Student: The target is a Mov34/MPN/PAD-1 family protein from Nitrosocosmicus, and the binder is a 68-residue minibinder.

Target: MGNGISILVSRGQISILDEFVRDNQPLEACAILLGKRESNAFVIKEIVPAQNRDSSIVRFTIDDDMLFEIYKLADKKNLSVVGIFHSHPSEPYPSSTDKSYMKVNPVPWIIKSTTTDEMRCFISSDQVNDNESQIEEIEIKIRD

Starting design: MSITAEEFMEIVEEIFESTDSEAERFRLVKELVRKYDDPDVVEAAIQALRSEGKDEPDNILAFALGLF

How does the binder sit?

Tutor: Everything here, structures and outcomes alike, is computed rather than measured. Binder Phe26 on helix 2 and Phe63 on helix 4 meet a hydrophobic patch around target Leu67 and Tyr71. Binder residues 21 to 23 hydrogen-bond to target Asp75, and binder Lys30 pairs with target Asp64. Helix 3 touches target Val104, while the binder's terminal Phe68 lies against target residues 60 to 62. This is our reference until a design beats it.

Student: Would the binder bind better or worse after Ser51 to Lys?

Tutor: Far worse, by prediction. Neither residue makes steady target contact from this spot on helix 3, so the contacts don't explain the drop.

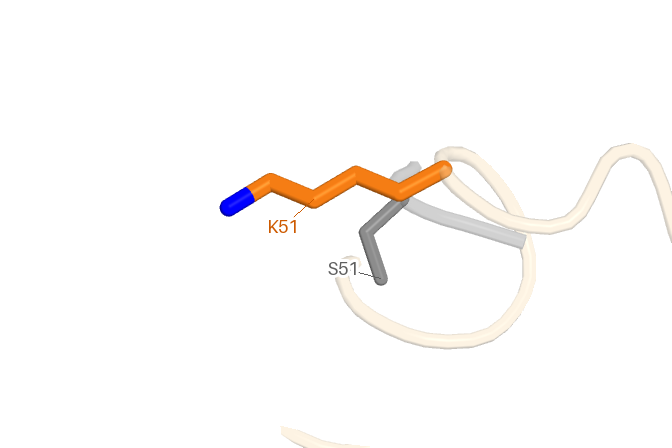
Ser51 to Lys, with the old binder overlaid on the new pose: old side chain gray, new orange, and target residues, blue in close-ups, too distant to appear. Throughout, dashed lines are the polar contacts of just the one model drawn; only those that persist from model to model count as bonds in the text.

Student: Is Glu22 to Val, Phe26 to Ile and Ile60 to Met an upgrade?

Tutor: No, a large predicted downgrade. All three original residues touch target Tyr71, and the variant cannot be placed reliably. Disturbed packing around that ring is plausible, but no mutation is isolated.

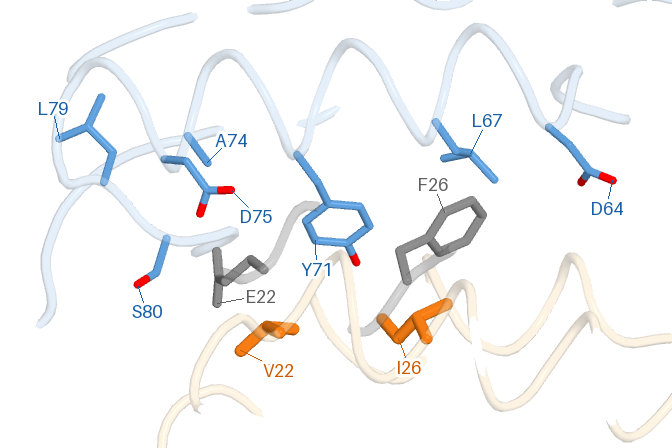
Glu22 to Val and Phe26 to Ile, overlaid on the reference pose near target Leu67, Tyr71 and Asp75.

Student: Do Ala23 to Tyr, Lys30 to His and Phe63 to Asn reduce the binder's hold?

Tutor: Yes, the predicted hold is greatly reduced. Binder Tyr23 loses alanine's backbone hydrogen bond to target Asp75, and His30 trades the salt bridge with target Asp64 for a hydrogen bond. Binder Asn63 hydrogen-bonds to target Tyr71 and Asn105 but leaves target Ile32, Leu67, Val81 and Ile84. The new polar bonds probably cannot repay those losses.

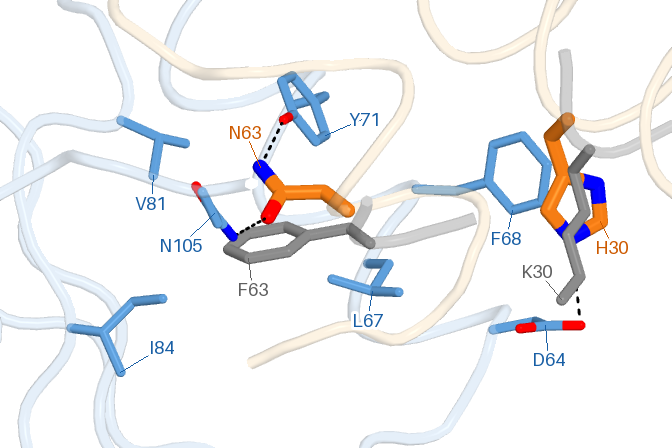
Phe63 to Asn and Lys30 to His, with target Asp64, Tyr71 and Asn105.

Student: Is binding better or worse after Phe26 to Leu, Leu49 to Gln and Phe68 to Glu?

Tutor: Far worse in the prediction, with no dependable pose. Binder Phe26 loses its ring, while Leu49, beside target Val104, and Phe68, beside target Phe60, turn polar. Any of these could cost hydrophobic contact.

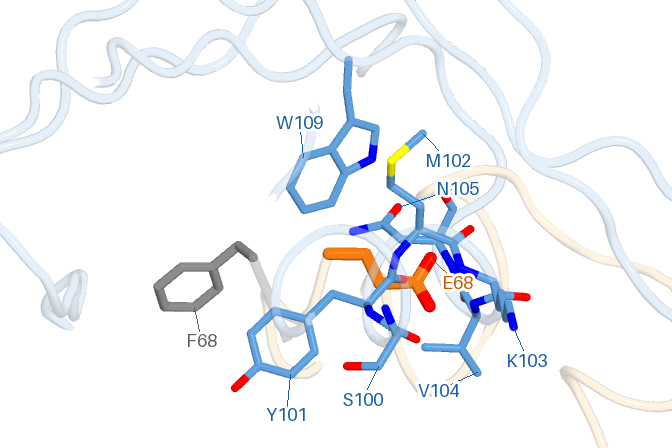
Phe68 to Glu, overlaid on the reference pose with target Tyr101, Val104 and Trp109.

Student: Is Arg50 to Thr, Gly66 to Ser and Phe68 to Trp an upgrade?

Tutor: No, a steep computed downgrade, and the placement becomes uncertain. In the reference, binder Arg50 touches target Val104 and Gly66 grazes target Tyr101. The tail may need glycine's flexibility or lack room for tryptophan, though the effects are inseparable.

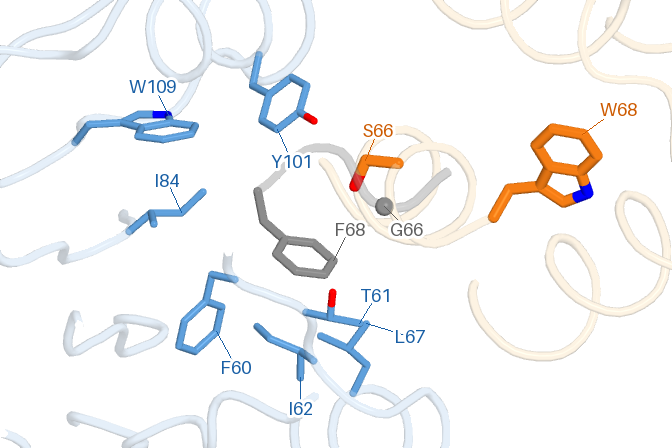
Phe68 to Trp and Gly66 to Ser, overlaid on the reference pose near target Phe60, Ile62 and Tyr101.

Student: Does Asp55 to Pro weaken the hold?

Tutor: No, the expected hold is about the same. Neither residue steadily contacts the target, and proline is often tolerated near the start of a helix. The reference keeps Asp55.

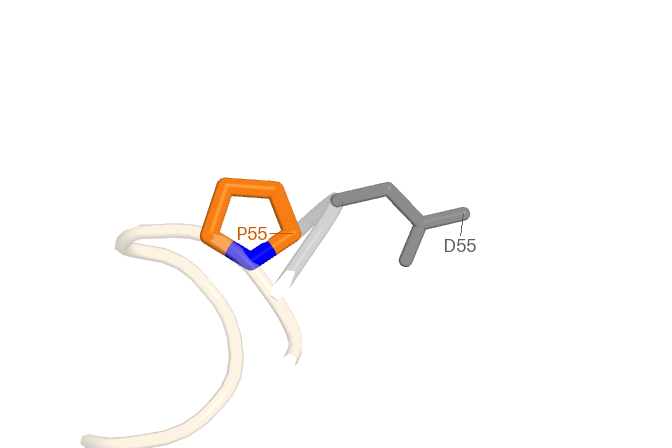
Asp55 to Pro, with the old binder overlaid on the new pose and no target residue close enough to draw.

Student: Would it bind better or worse with Glu22 to Asp, Arg27 to Glu and Arg34 to Gln?

Tutor: Worse, as modelled. Binder positions 22 and 27 keep their contacts and Gln34 just brushes target Asp64, but binder Ser21 loses its hydrogen bond to target Asp75. A more negative helix 2 probably suits those aspartates poorly.

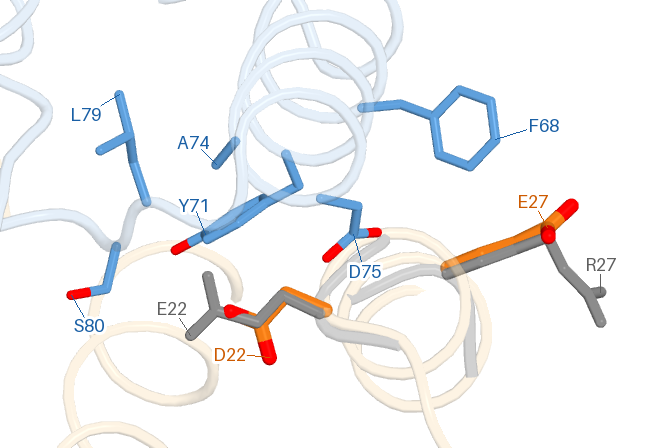
Glu22 to Asp and Arg27 to Glu, with target Phe68, Tyr71 and Asp75.

Student: Is Asn59 to Leu, Leu67 to Lys and Phe68 to Val an upgrade?

Tutor: No, a large predicted downgrade without a trustworthy pose. Leucine cannot make binder Asn59's hydrogen bond to target Tyr71, and both tail side chains change too, so the cause stays open.

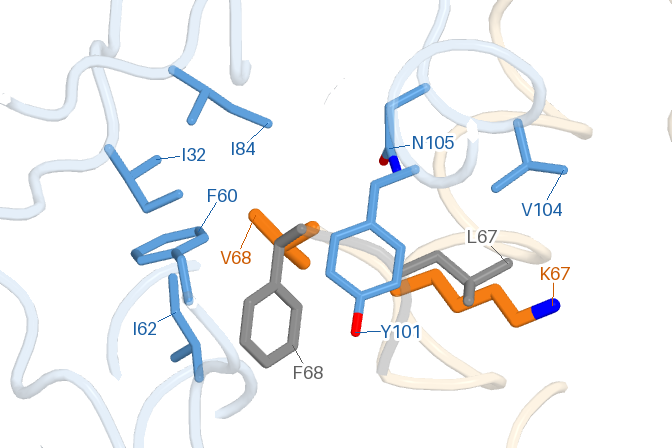
Phe68 to Val and Leu67 to Lys, with target Ile62, Tyr101 and Val104.

Student: Do Phe26 to Met, Phe63 to Met and Gly66 to Ser loosen the hold?

Tutor: Yes, the computed hold falls sharply, and no clear pose emerges. Both binder rings against target Leu67 and Tyr71 become flexible chains. That may be too much at once, although Ser66 could contribute.

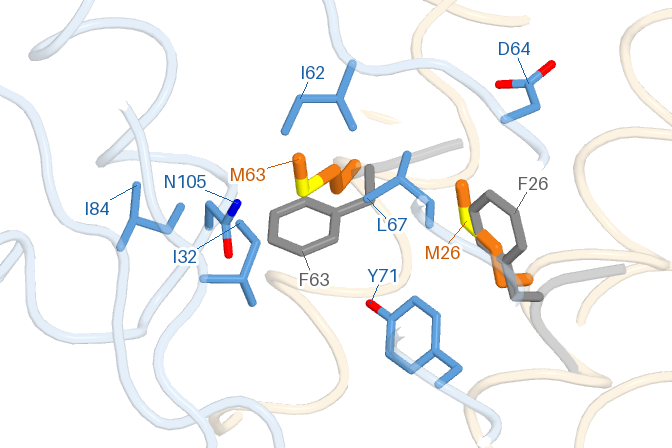
Phe63 to Met and Phe26 to Met, overlaid on the reference pose near target Ile32, Leu67 and Tyr71.

Student: Better or worse after Phe63 to Leu alone?

Tutor: Far worse by prediction, with no reliable placement. Binder Phe63 spans target Ile32, Leu67, Tyr71, Val81 and Ile84. Leucine is hydrophobic too, so reach or shape seems to matter.

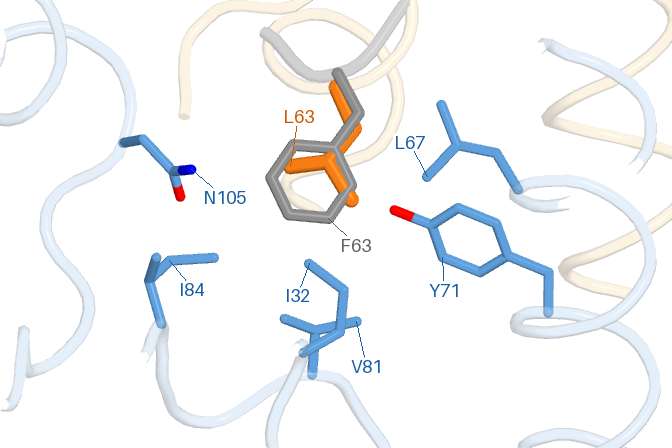
Phe63 to Leu, with target Ile32, Tyr71 and Ile84.

Student: Is Arg27 to Ser, Leu49 to Val and Phe63 to Val an upgrade?

Tutor: No, a large modelled downgrade, leaving the pose in doubt. The side chains that met target Phe68, Val104 and the central patch all shrink, probably leaving gaps.

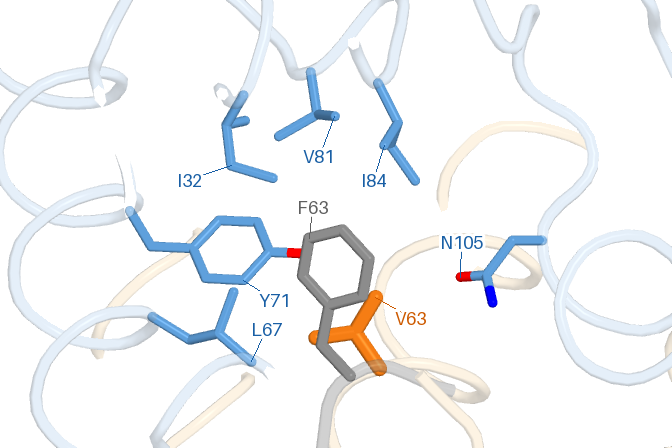
Phe63 to Val, with target Leu67, Tyr71 and Val81.

Student: Do Asp58 to Leu, Asn59 to His and Leu67 to Lys reduce the hold?

Tutor: No, the predicted hold becomes firmer. Binder Leu58 offers target Pro106 a nonpolar partner. Binder His59 keeps the hydrogen bond to target Tyr71, adds one to Asn105 and reaches Pro106. Binder Lys67 preserves leucine's contacts with target Tyr101 and Val104 and its backbone bond to Asn105. Elsewhere, binder Ile46 replaces Leu49 and Arg50 against target Val104. No single mutation earns the credit, and all three enter the new reference.

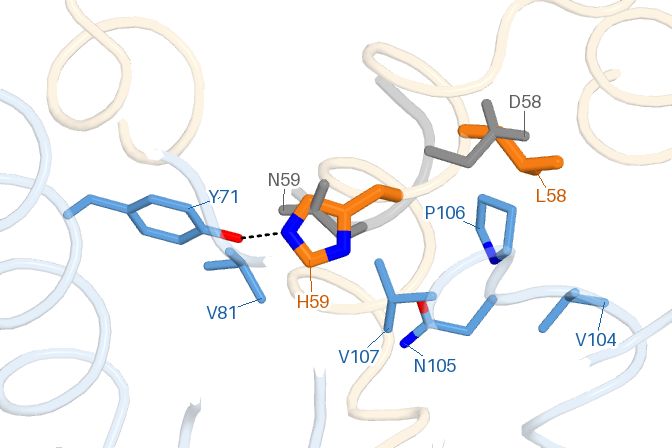
Asn59 to His and Asp58 to Leu, with target Tyr71, Asn105 and Pro106.

Student: Would binding be better or worse after Ala23 to Glu, Arg34 to Ala and Phe68 to Met?

Tutor: Far worse, the prediction says, and the pose is unresolved. Binder Ala23 nestles against target Phe68, Tyr71 and Lys72, where glutamate might crowd the site or repel Asp75. Binder Arg34's salt bridge to target Asp64, present in this reference, also goes, as does the terminal ring.

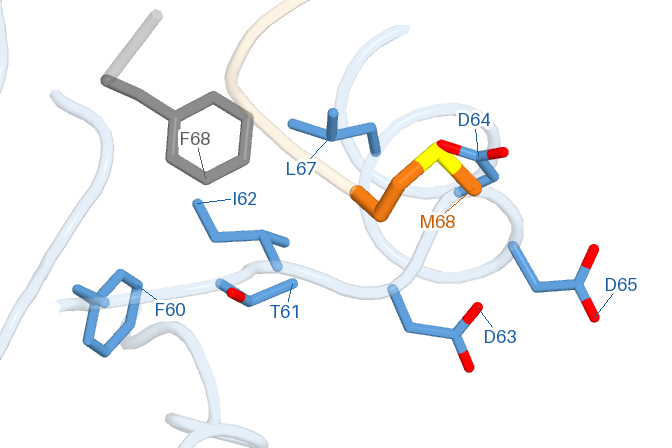
Phe68 to Met, overlaid on the reference pose near target Phe60, Ile62 and Leu67.

Student: Is Glu22 to Gln an upgrade?

Tutor: Yes, a predicted upgrade. Binder Gln22 keeps the old contacts and adds hydrogen bonds to target Asp75 and the backbone of target Leu79. A neutral amide can donate where a carboxylate cannot, which likely explains the gain. Gln22 joins the reference.

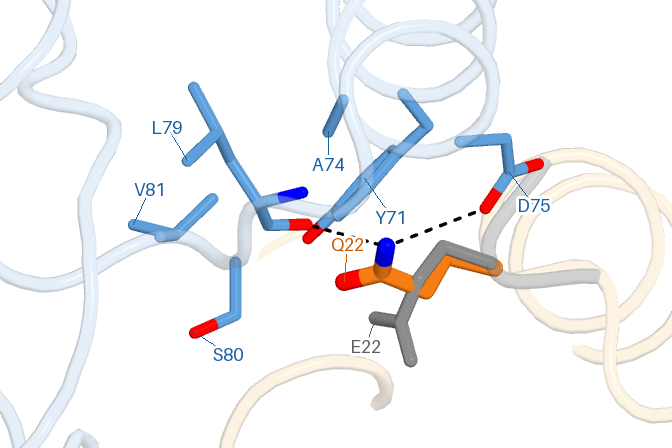
Glu22 to Gln, with target Tyr71, Asp75 and Leu79.

Student: Do His59 to Asn, Ile60 to Met and Phe68 to Ile weaken the hold?

Tutor: No, the modelled hold is much the same. Binder Asn59 loses contact with target Tyr71 and Val81, Met60 still touches that tyrosine, and Ile68 exchanges target Phe60 and Thr61 for Ile84. Gains and losses may cancel, and the reference stands.

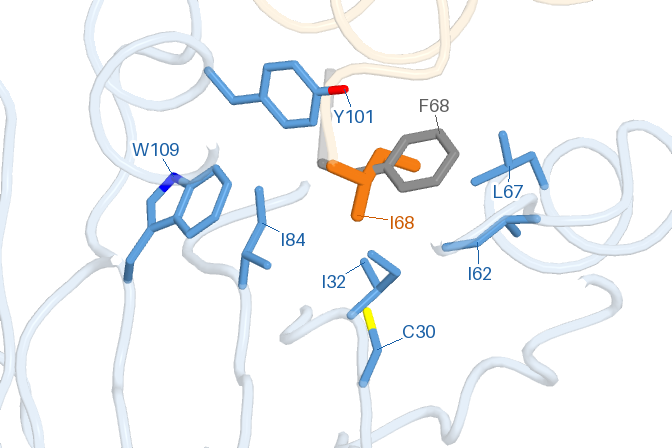
Phe68 to Ile, with target Ile62, Leu67 and Ile84.

Student: Better or worse after Ile46 to Leu?

Tutor: Neither, binding is expected to be similar. Both isomers rest against target Val104, which seems to accept either despite some shifted contacts elsewhere. The reference keeps Ile46.

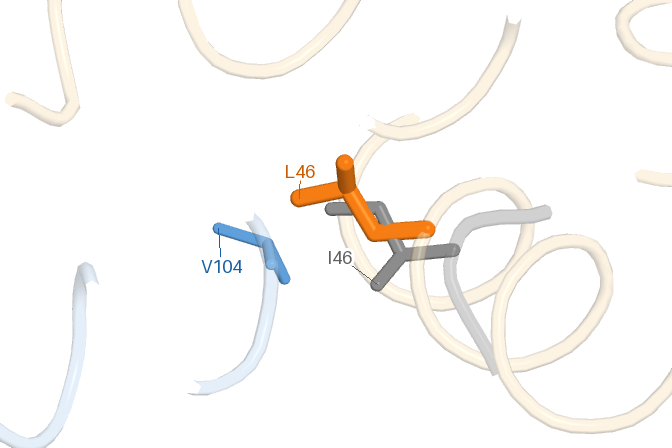
Ile46 to Leu, with target Val104.

Student: Is His59 to Thr, Phe63 to Met and Phe68 to Val an upgrade?

Tutor: Yes, a computed upgrade, and all three are kept. Binder Thr59 stays against target Val81 and Pro106 without histidine's hydrogen bonds. Met63 touches target Ile32 and Tyr71, and Val68 meets target Ile62 and Ile84. Contacts are mostly lost, so they don't readily explain the gain. Met63 and Val68 each appeared in a much poorer design, suggesting that their value depends on the residues around them.

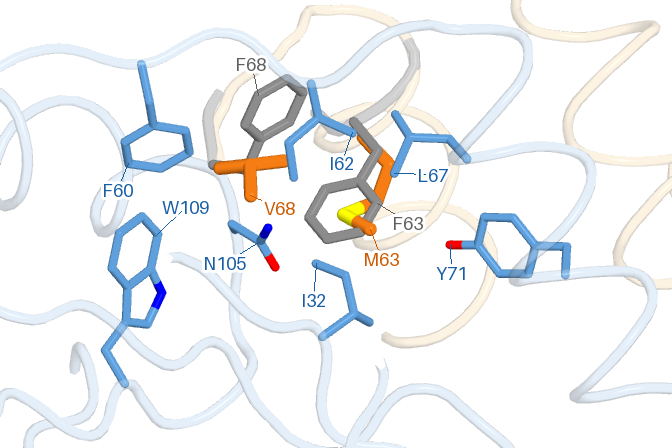
Phe68 to Val and Phe63 to Met, with target Ile32, Ile62 and Tyr71.

Student: Which design is best overall?

Tutor: That one, with a confident pose and far better predicted binding than the start. It carries Gln22, Leu58, Thr59, Met63, Lys67 and Val68.

Final design: MSITAEEFMEIVEEIFESTDSQAERFRLVKELVRKYDDPDVVEAAIQALRSEGKDEPLTILAMALGKV

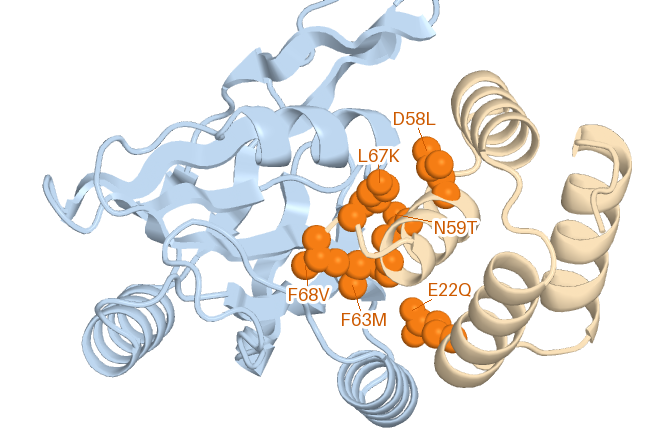
The final complex, with the target pale blue, the binder pale orange and side chains that differ from the start as orange spheres.

Student: What does this target want from a binder?

Tutor: The predictions favor hydrophobic cover around target Tyr71, supplied by a small Ala23, an aromatic Phe26, Ile60, and Phe or, in the right company, Met at binder position 63. At the acidic edges, they favor a neutral donor, binder Gln22, by target Asp75, and positive Lys30 and Arg34 by target Asp64.

The best design also covers target Val104 and Pro106 with the nonpolar parts of binder Ile46, Leu58, Thr59 and Lys67. It ends in a hydrophobic residue that need not be aromatic.

The predictions argue against Leu at binder position 63. Less certainly, since these mutations came in groups, they disfavor Val or Asn there, replacing Phe26, an acidic final residue, and extra negative charge on helix 2.